# Design review: a nanobody against a Micromonospora YdhG-like protein

The target was a YdhG-like domain-containing protein from Micromonospora.

Target sequence: MSIDDYLAGLAGPLREIGEKLTPIIAATLPGATGAMWHGHPVWSLGDRPGQRPVCLVKAYGSYVTFGLWRGQEITDPSGRLIPGARAMAAVKLRDVADIDPALFSDWLHAAAHLEEA

Starting nanobody, numbered sequentially rather than by an antibody scheme: QVQLVESGGGVVQPGRSLRLSCAASGSTFGISSMGWYRQAPGKQRELVASILLTRGITNYADSVKGRFTISRDNSKNTMYLQMNSLKPEDTAVYYCYAVVYNEYVDDYFDAPIYWGQGTQVTVSS

Backbone model:
């Protein structure tokens, strides 16, 4: 199952979110590989899916989670990232208007920069 | 679960210091990170400082970096925020939080978060 197949299977509003979000991720993280891992898209810097993961996209019943494995280690002036387990943080997206391309790109750049140190 | 009790807030003059405390009790074994948010009237809440307990990594908002220090006393399950060189723009209600990791959670990005009641910090002349 590809990421495109995953998105095509989502309910219409969630599919729109995923289709807007995934190009932003791909453009911001050219060194990462996007692949299915544990049933959802993951972008990783390692040699295989889920190795040195940077972010995920995962659809639920009424929202899409955009998660950053090291989201608690980056500065987020918007306050939209909600802390999760360990170093993780995420935002729940309920419609395409919740996507802020510039903000999300800044988050992704910061997360990728942590991996270069 | 986890109960968080903040203390140390108050009214101080600009340039002075305060130390906030956040004492955690209950099922504290699984706490993976702790930190402070603040919210001033008419503004969005913002993350002030956080500490990742497994690695001791700290993070600070740009507006407080160099003035505030987050620390933890593992033996007392207590987190501190040392606030030096306080400015009027630091006036806010400060909330501590703790994230609990439970490996049985279906989504590792949706871990339970516990919040304190908030403590007021007012910086005025």

All structures and binding effects described here were computed, and none was measured.

## 1. Y108T

Tyr108, in the binder's CDR3, lay against target Leu56, Trp69 and Met88 and shared a backbone hydrogen bond with target Ala85. With Y108T, the predicted affinity stayed about where it was, and the starting design remained the incumbent.

Threonine kept the backbone bond and touched target Ala85 and Met88, while binder Arg55 gained a salt bridge to target Glu73. The aromatic ring appeared dispensable, perhaps because the main chain supplied the important interaction.

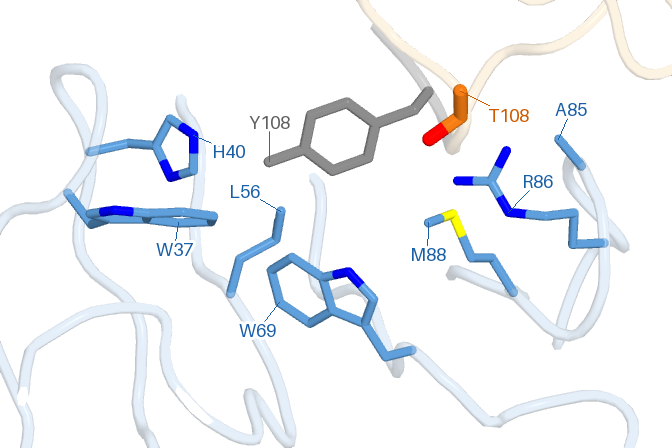
Y108T, with the old side chain gray, the new one orange, and target residues including Leu56, Trp69, Ala85 and Met88 blue. Each close-up shows one of several predicted models, with close polar atoms joined by dashes; the text goes by what most predictions agree on, which may be fewer bonds.

## 2. Y101E

Tyr101 of CDR3 rested on target Ala85 and Arg86. The Y101E mutant was expected to bind less avidly than the incumbent and was dropped.

It could not be placed reliably, so its contacts were unknown. Glutamate might have seemed a natural partner for the arginine, but the result suggested that charge could not replace the ring's broad packing surface.

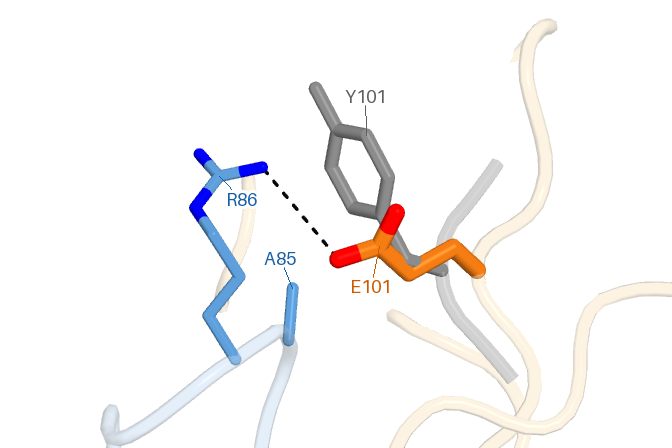
Y101E beside target Ala85 and Arg86.

## 3. I57V

Ile57 of CDR2 touched target Glu73. Against the incumbent, the I57V variant won on predicted affinity and took its place.

Valine, also branched but one carbon smaller, touched the same glutamate. The contacts did not explain the gain.

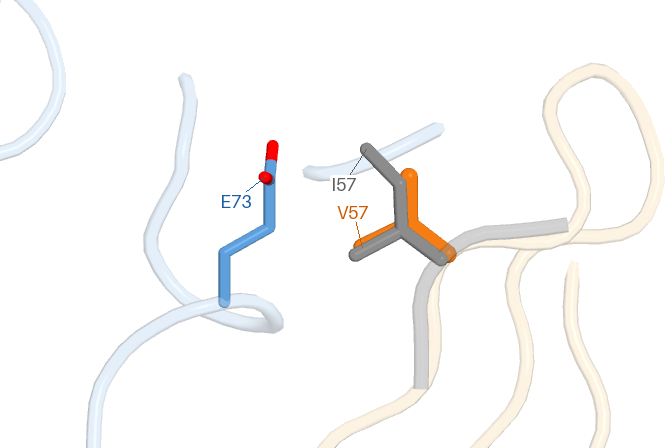
I57V beside target Glu73.

## 4. S32Y

In the incumbent, Ser32 of CDR1 only grazed target Gly84, Ala85 and Arg86. The computed verdict on S32Y was a probable large impairment, and serine stayed.

No dependable binding geometry emerged. A plausible reading was that tyrosine needed more room than this stretch of target backbone allowed.

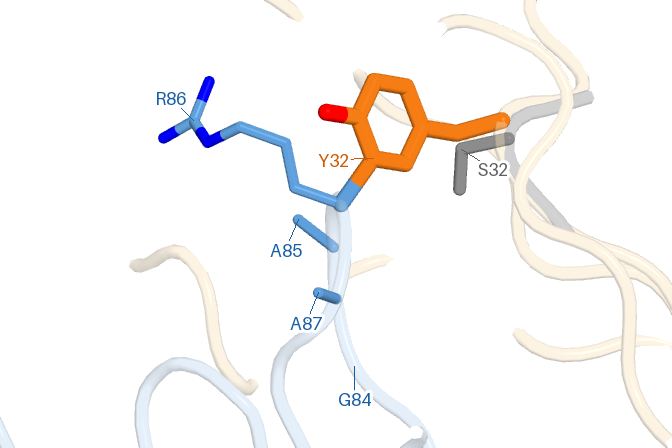
S32Y near target Gly84, Ala85, Arg86 and Ala87.

## 5. V100T

Val100 of CDR3 had no lasting contact with the target. With V100T, the predicted affinity rose, and the swap joined I57V in the incumbent.

Threonine made no lasting contact either. Elsewhere, binder Ala111 gained packing against target Ala85, and binder Asn59 lost its packing against target Glu73. Exchanging a methyl for a hydroxyl may have adjusted how CDR3 sat, so any benefit was probably indirect.

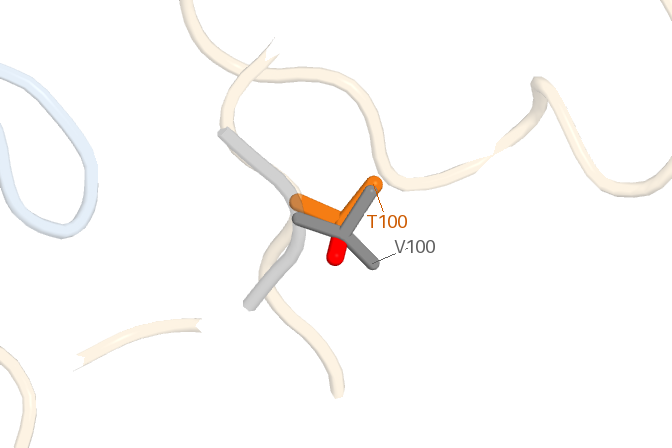
V100T, with no target residue near enough to draw.

## 6. S32T/Y108P

Binder Ser32 now hydrogen-bonded to the backbone of target Arg86. Binder Tyr108 held its backbone bond to target Ala85 and lay against Ala85, Arg86 and Met88. The S32T/Y108P mutant was expected to bind far more avidly than the incumbent, and both swaps were carried forward.

Thr32 kept the hydrogen bond and added packing on target Arg86. Pro108 touched target Met88 and kept the backbone bond, presumably through its carbonyl, since proline has no amide hydrogen. The added methyl may have improved the fit, and proline may have stiffened CDR3 in a useful shape, but neither swap was tested alone.

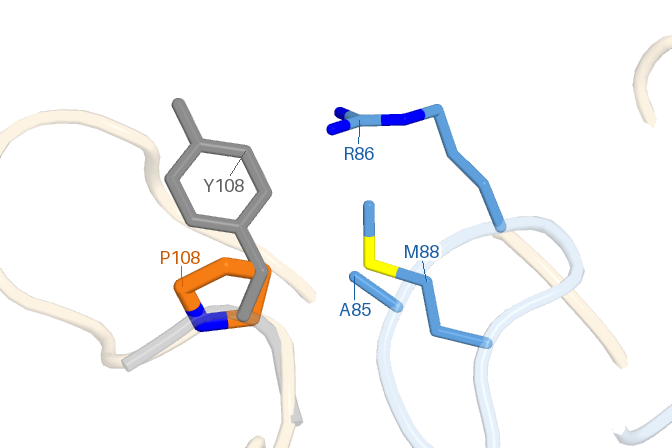
Y108P beside target Ala85, Arg86 and Met88.

## 7. T32Y/D110E

Binder Thr32 leaned on target Arg86 and bonded to its backbone, while Asp110 of CDR3 formed a salt bridge with target Lys92. Against the incumbent, T32Y/D110E lost heavily on predicted affinity and was discarded.

The modelled complex was too uncertain to read contacts from. Tyrosine at position 32 had already fared badly alone, making it the likelier cause. Whether the longer glutamate could preserve the salt bridge remained open.

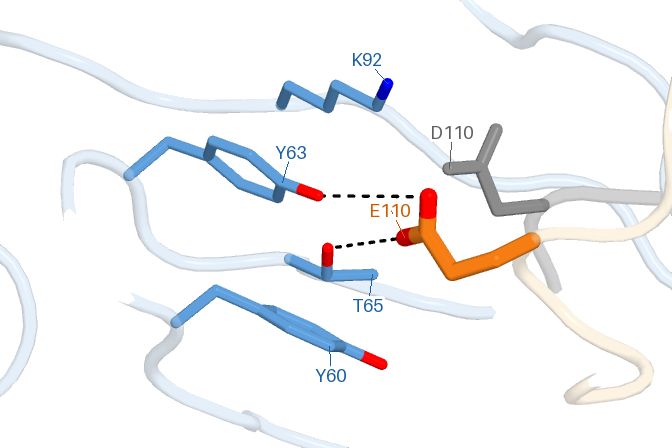
D110E among target Tyr60, Tyr63, Thr65 and Lys92.

## 8. S33T/A111W

Ser33 of CDR1 hydrogen-bonded to target Gln72, and Ala111 of CDR3 sat against target Ala85. In the predictions, S33T/A111W was a probable severe impairment, so neither swap was kept.

This variant had no trustworthy placement on the target. Tryptophan may have overfilled a site suited to a methyl group, although the new branch at position 33 could also have contributed.

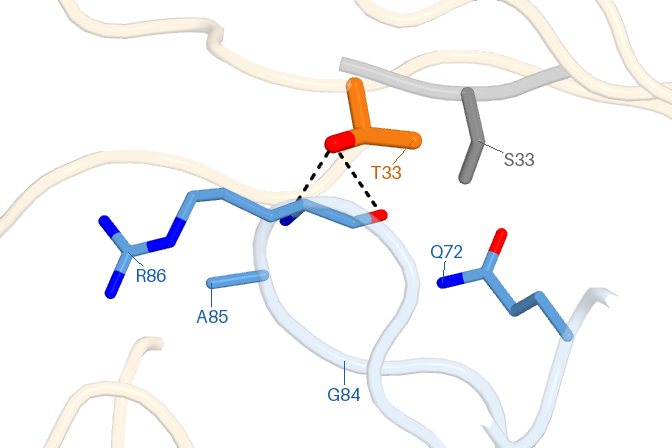
S33T near target Gln72, Gly84, Ala85 and Arg86.

## 9. D107H

Asp107 of CDR3 made a hydrogen bond to target Tyr60. With D107H, the predicted affinity fell sharply, and the incumbent stood.

Histidine merely brushed target Lys58 and Tyr60. New packing by binder Asn59 on target Glu73 and binder Phe109 on target Ala89 did not compensate. The compact carboxylate, a good acceptor for a tyrosine hydroxyl, probably supplied an important anchor.

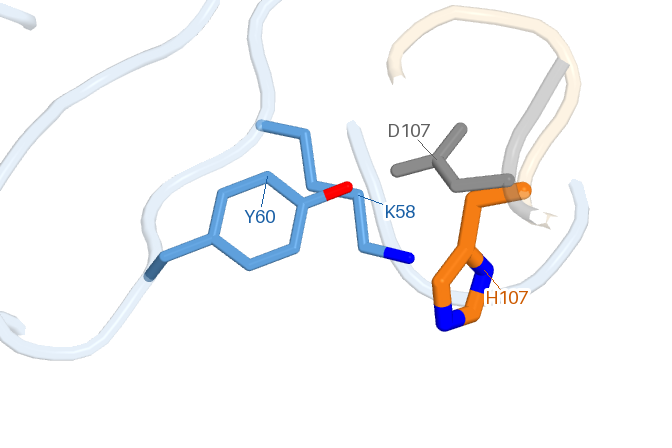
D107H beside target Lys58 and Tyr60.

## 10. L52S/D110L

Leu52 of CDR2 nestled against target Gln72, Glu73 and Ala87, while binder Asp110 paired with target Lys92. The L52S/D110L mutant was expected to bind far less avidly than the incumbent and was set aside.

Ser52 scarcely reached target Arg86 and Ala87. Leu110 touched target Tyr60 but could form no salt bridge. Lost packing and lost charge pairing were both plausible costs, and their shares could not be separated.

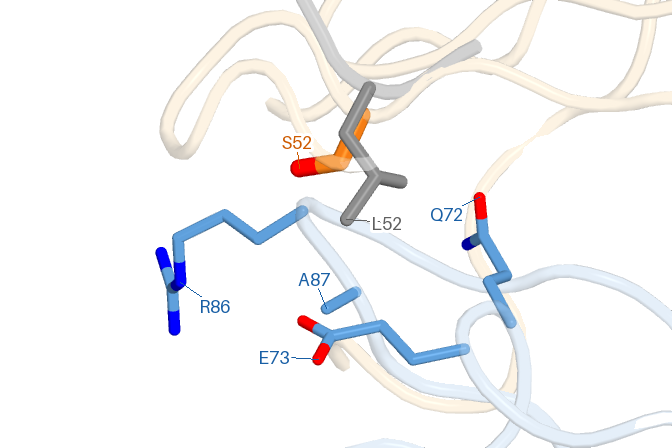
L52S near target Gln72, Glu73, Arg86 and Ala87.

## 11. S50I/P108V

Ser50 of CDR2 made only glancing contact with target Gln72, and binder Pro108 touched target Met88 while bonding to the backbone of Ala85. Against the incumbent, S50I/P108V lost on computed affinity and was not retained.

Ile50 packed against target Gln72, and Val108 kept the backbone bond while touching target Ala85 and Met88. Binder Asn59 and Phe109 also gained packing on target Glu73 and Ala89, respectively. These added contacts did not explain the loss, which may have reflected a looser loop without proline or a hydrophobic group crowding a polar glutamine.

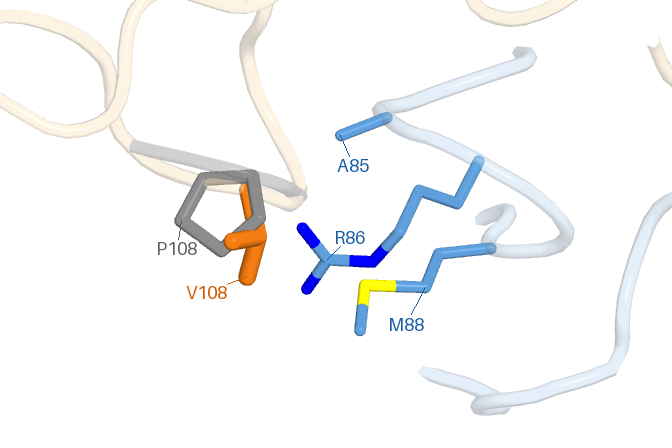
P108V beside target Ala85, Arg86 and Met88.

## 12. L52I

Binder Leu52, lying against target Gln72, Glu73 and Ala87, was exchanged for its isomer. The prediction for L52I was a probable wash, and leucine stayed.

Isoleucine kept those contacts and reached target Arg86. Binder Arg55 gained packing on target Glu73, but binder Asn59 lost its hydrogen bond to the backbone of target Ile74. The site seemed to accept either hydrophobic shape, with gains and losses perhaps cancelling.

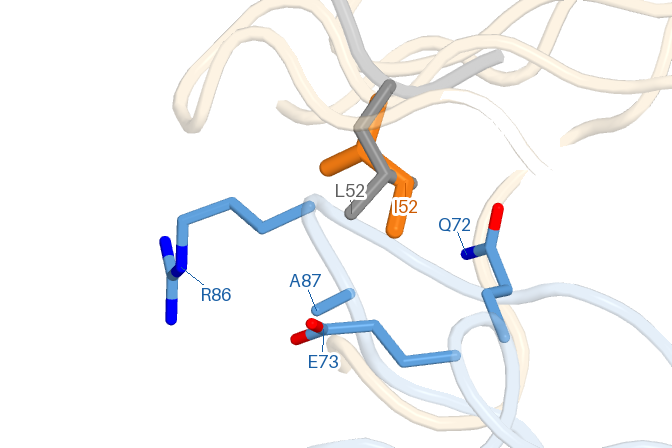
L52I among target Gln72, Glu73, Arg86 and Ala87.

## 13. D107V/F109W

Binder Asp107 bonded to target Tyr60, and Phe109 of CDR3 occupied a largely hydrophobic patch formed by target Leu56, Gly67, Leu68, Trp69, Met88 and Ala90. With D107V/F109W, the modelled affinity fell, leaving the incumbent in place.

Val107 only skimmed target Tyr60, while Trp109 covered much the same patch, trading target Ala90 for Ala89. As with D107H, the missing hydrogen bond could have accounted for the decline, so tryptophan's own effect was unresolved.

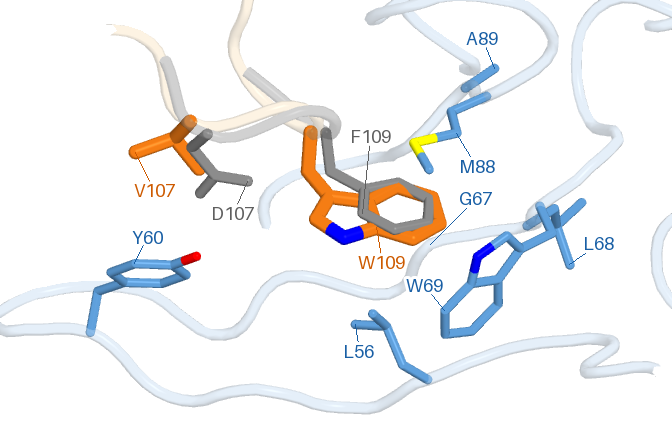
D107V/F109W with target residues including Leu56, Tyr60, Trp69 and Met88.

## 14. R55H

Arg55 of CDR2 formed a salt bridge with target Glu73 but also sat near the positive charge of target Arg70. The R55H mutant was expected to bind about as avidly as the incumbent and was not adopted.

Histidine made no persistent target contact. Giving up an attraction and a repulsion together probably left little net change.

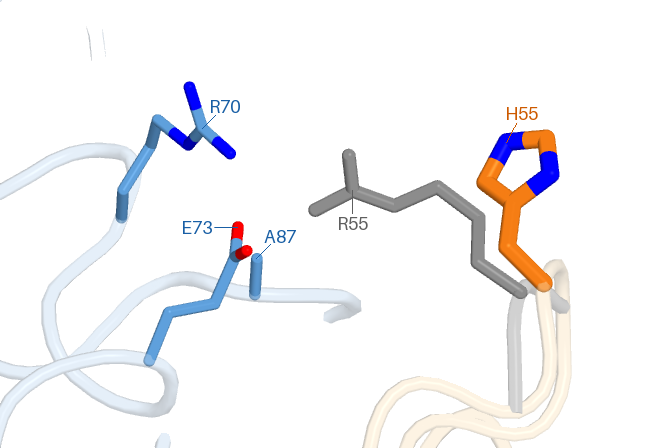
R55H near target Arg70, Glu73 and Ala87.

## 15. L52I/Y101R

Binder Leu52 touched target Gln72, Glu73 and Ala87, and binder Tyr101 covered target Ala85 and Arg86. Against the incumbent, L52I/Y101R lost by a wide margin on predicted affinity and was dropped.

Ile52 kept leucine's partners, whereas Arg101 found no stable contact. Binder Phe109 gained target Ala89, and binder Asn59 again lost its bond to target Ile74. Because L52I alone had been about neutral, Y101R was the likely cause, removing the ring's packing and perhaps being repelled by target Arg86.

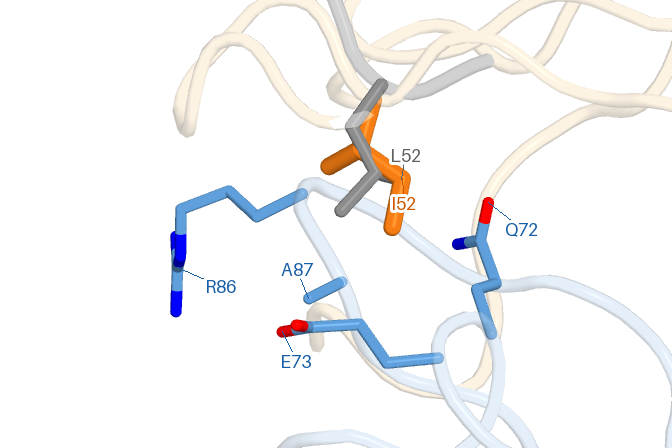
L52I beside target Gln72, Glu73, Arg86 and Ala87.

## 16. T32G/S33T

In CDR1, Thr32 packed against target Arg86 and bonded to its backbone, while Ser33 bonded to target Gln72. T32G/S33T was computed to be a probable major impairment, and the incumbent was kept.

Gly32 no longer held the target. Thr33 kept its bond to target Gln72, packed against it and picked up the Arg86 backbone, but binder Asn59 lost its bond to the Gln72 backbone. Glycine may have loosened the loop, although S33T had now appeared in two poorly rated pairs and could not be cleared.

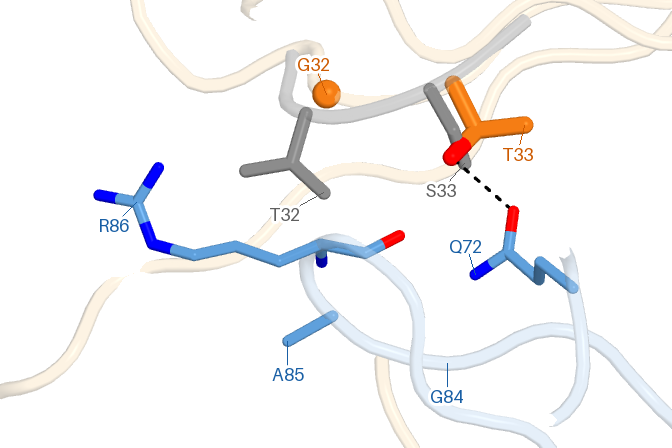
T32G/S33T near target Gln72, Gly84, Ala85 and Arg86.

## The final design and the target's preferences

The best design overall was variant 6, carrying S32T/I57V/V100T/Y108P. It was predicted to bind far better than the starting nanobody, and its interface was modelled with confidence.

Final sequence: QVQLVESGGGVVQPGRSLRLSCAASGSTFGITSMGWYRQAPGKQRELVASILLTRGVTNYADSVKGRFTISRDNSKNTMYLQMNSLKPEDTAVYYCYAVTYNEYVDDPFDAPIYWGQGTQVTVSS

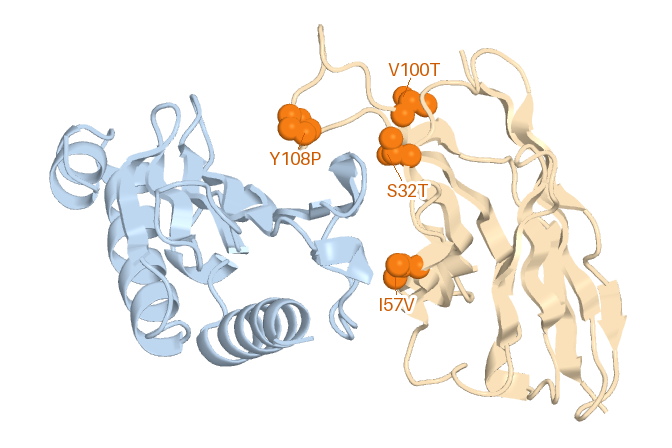
The final complex, with the target pale blue, the binder pale orange and the side chains that differ from the start as orange spheres.

The predictions favored a close fit along the target stretch from Pro83 to Met88. On the binder, that meant threonine at 32, tyrosine at 101, alanine at 111 and a backbone hydrogen bond from 108, where proline did best in combination with Thr32. Binder Tyr97, Val99 and Ile113 also lined this stretch but were never varied. Nearby, the favored CDR3 placed aromatic Phe109 on the hydrophobic patch and offered the carboxylates of Asp107 and Asp110 to target Tyr60 and Lys92, though of these three only Asp107 was tested alone.

Around target Gln72 and Glu73, the predictions favored a binder with leucine or isoleucine at 52, valine at 57, and the hydrogen bonds of Ser33 and Asn59 intact. Binder position 55 tolerated histidine, and Thr100 helped without steadily touching the target. They argued against tyrosine at 32, either charge at 101 and the loss of aspartate at 107. On the weaker evidence of paired swaps, they also discouraged glycine at 32, threonine at 33, serine at 52, leucine at 110 and added bulk at 50 or 111.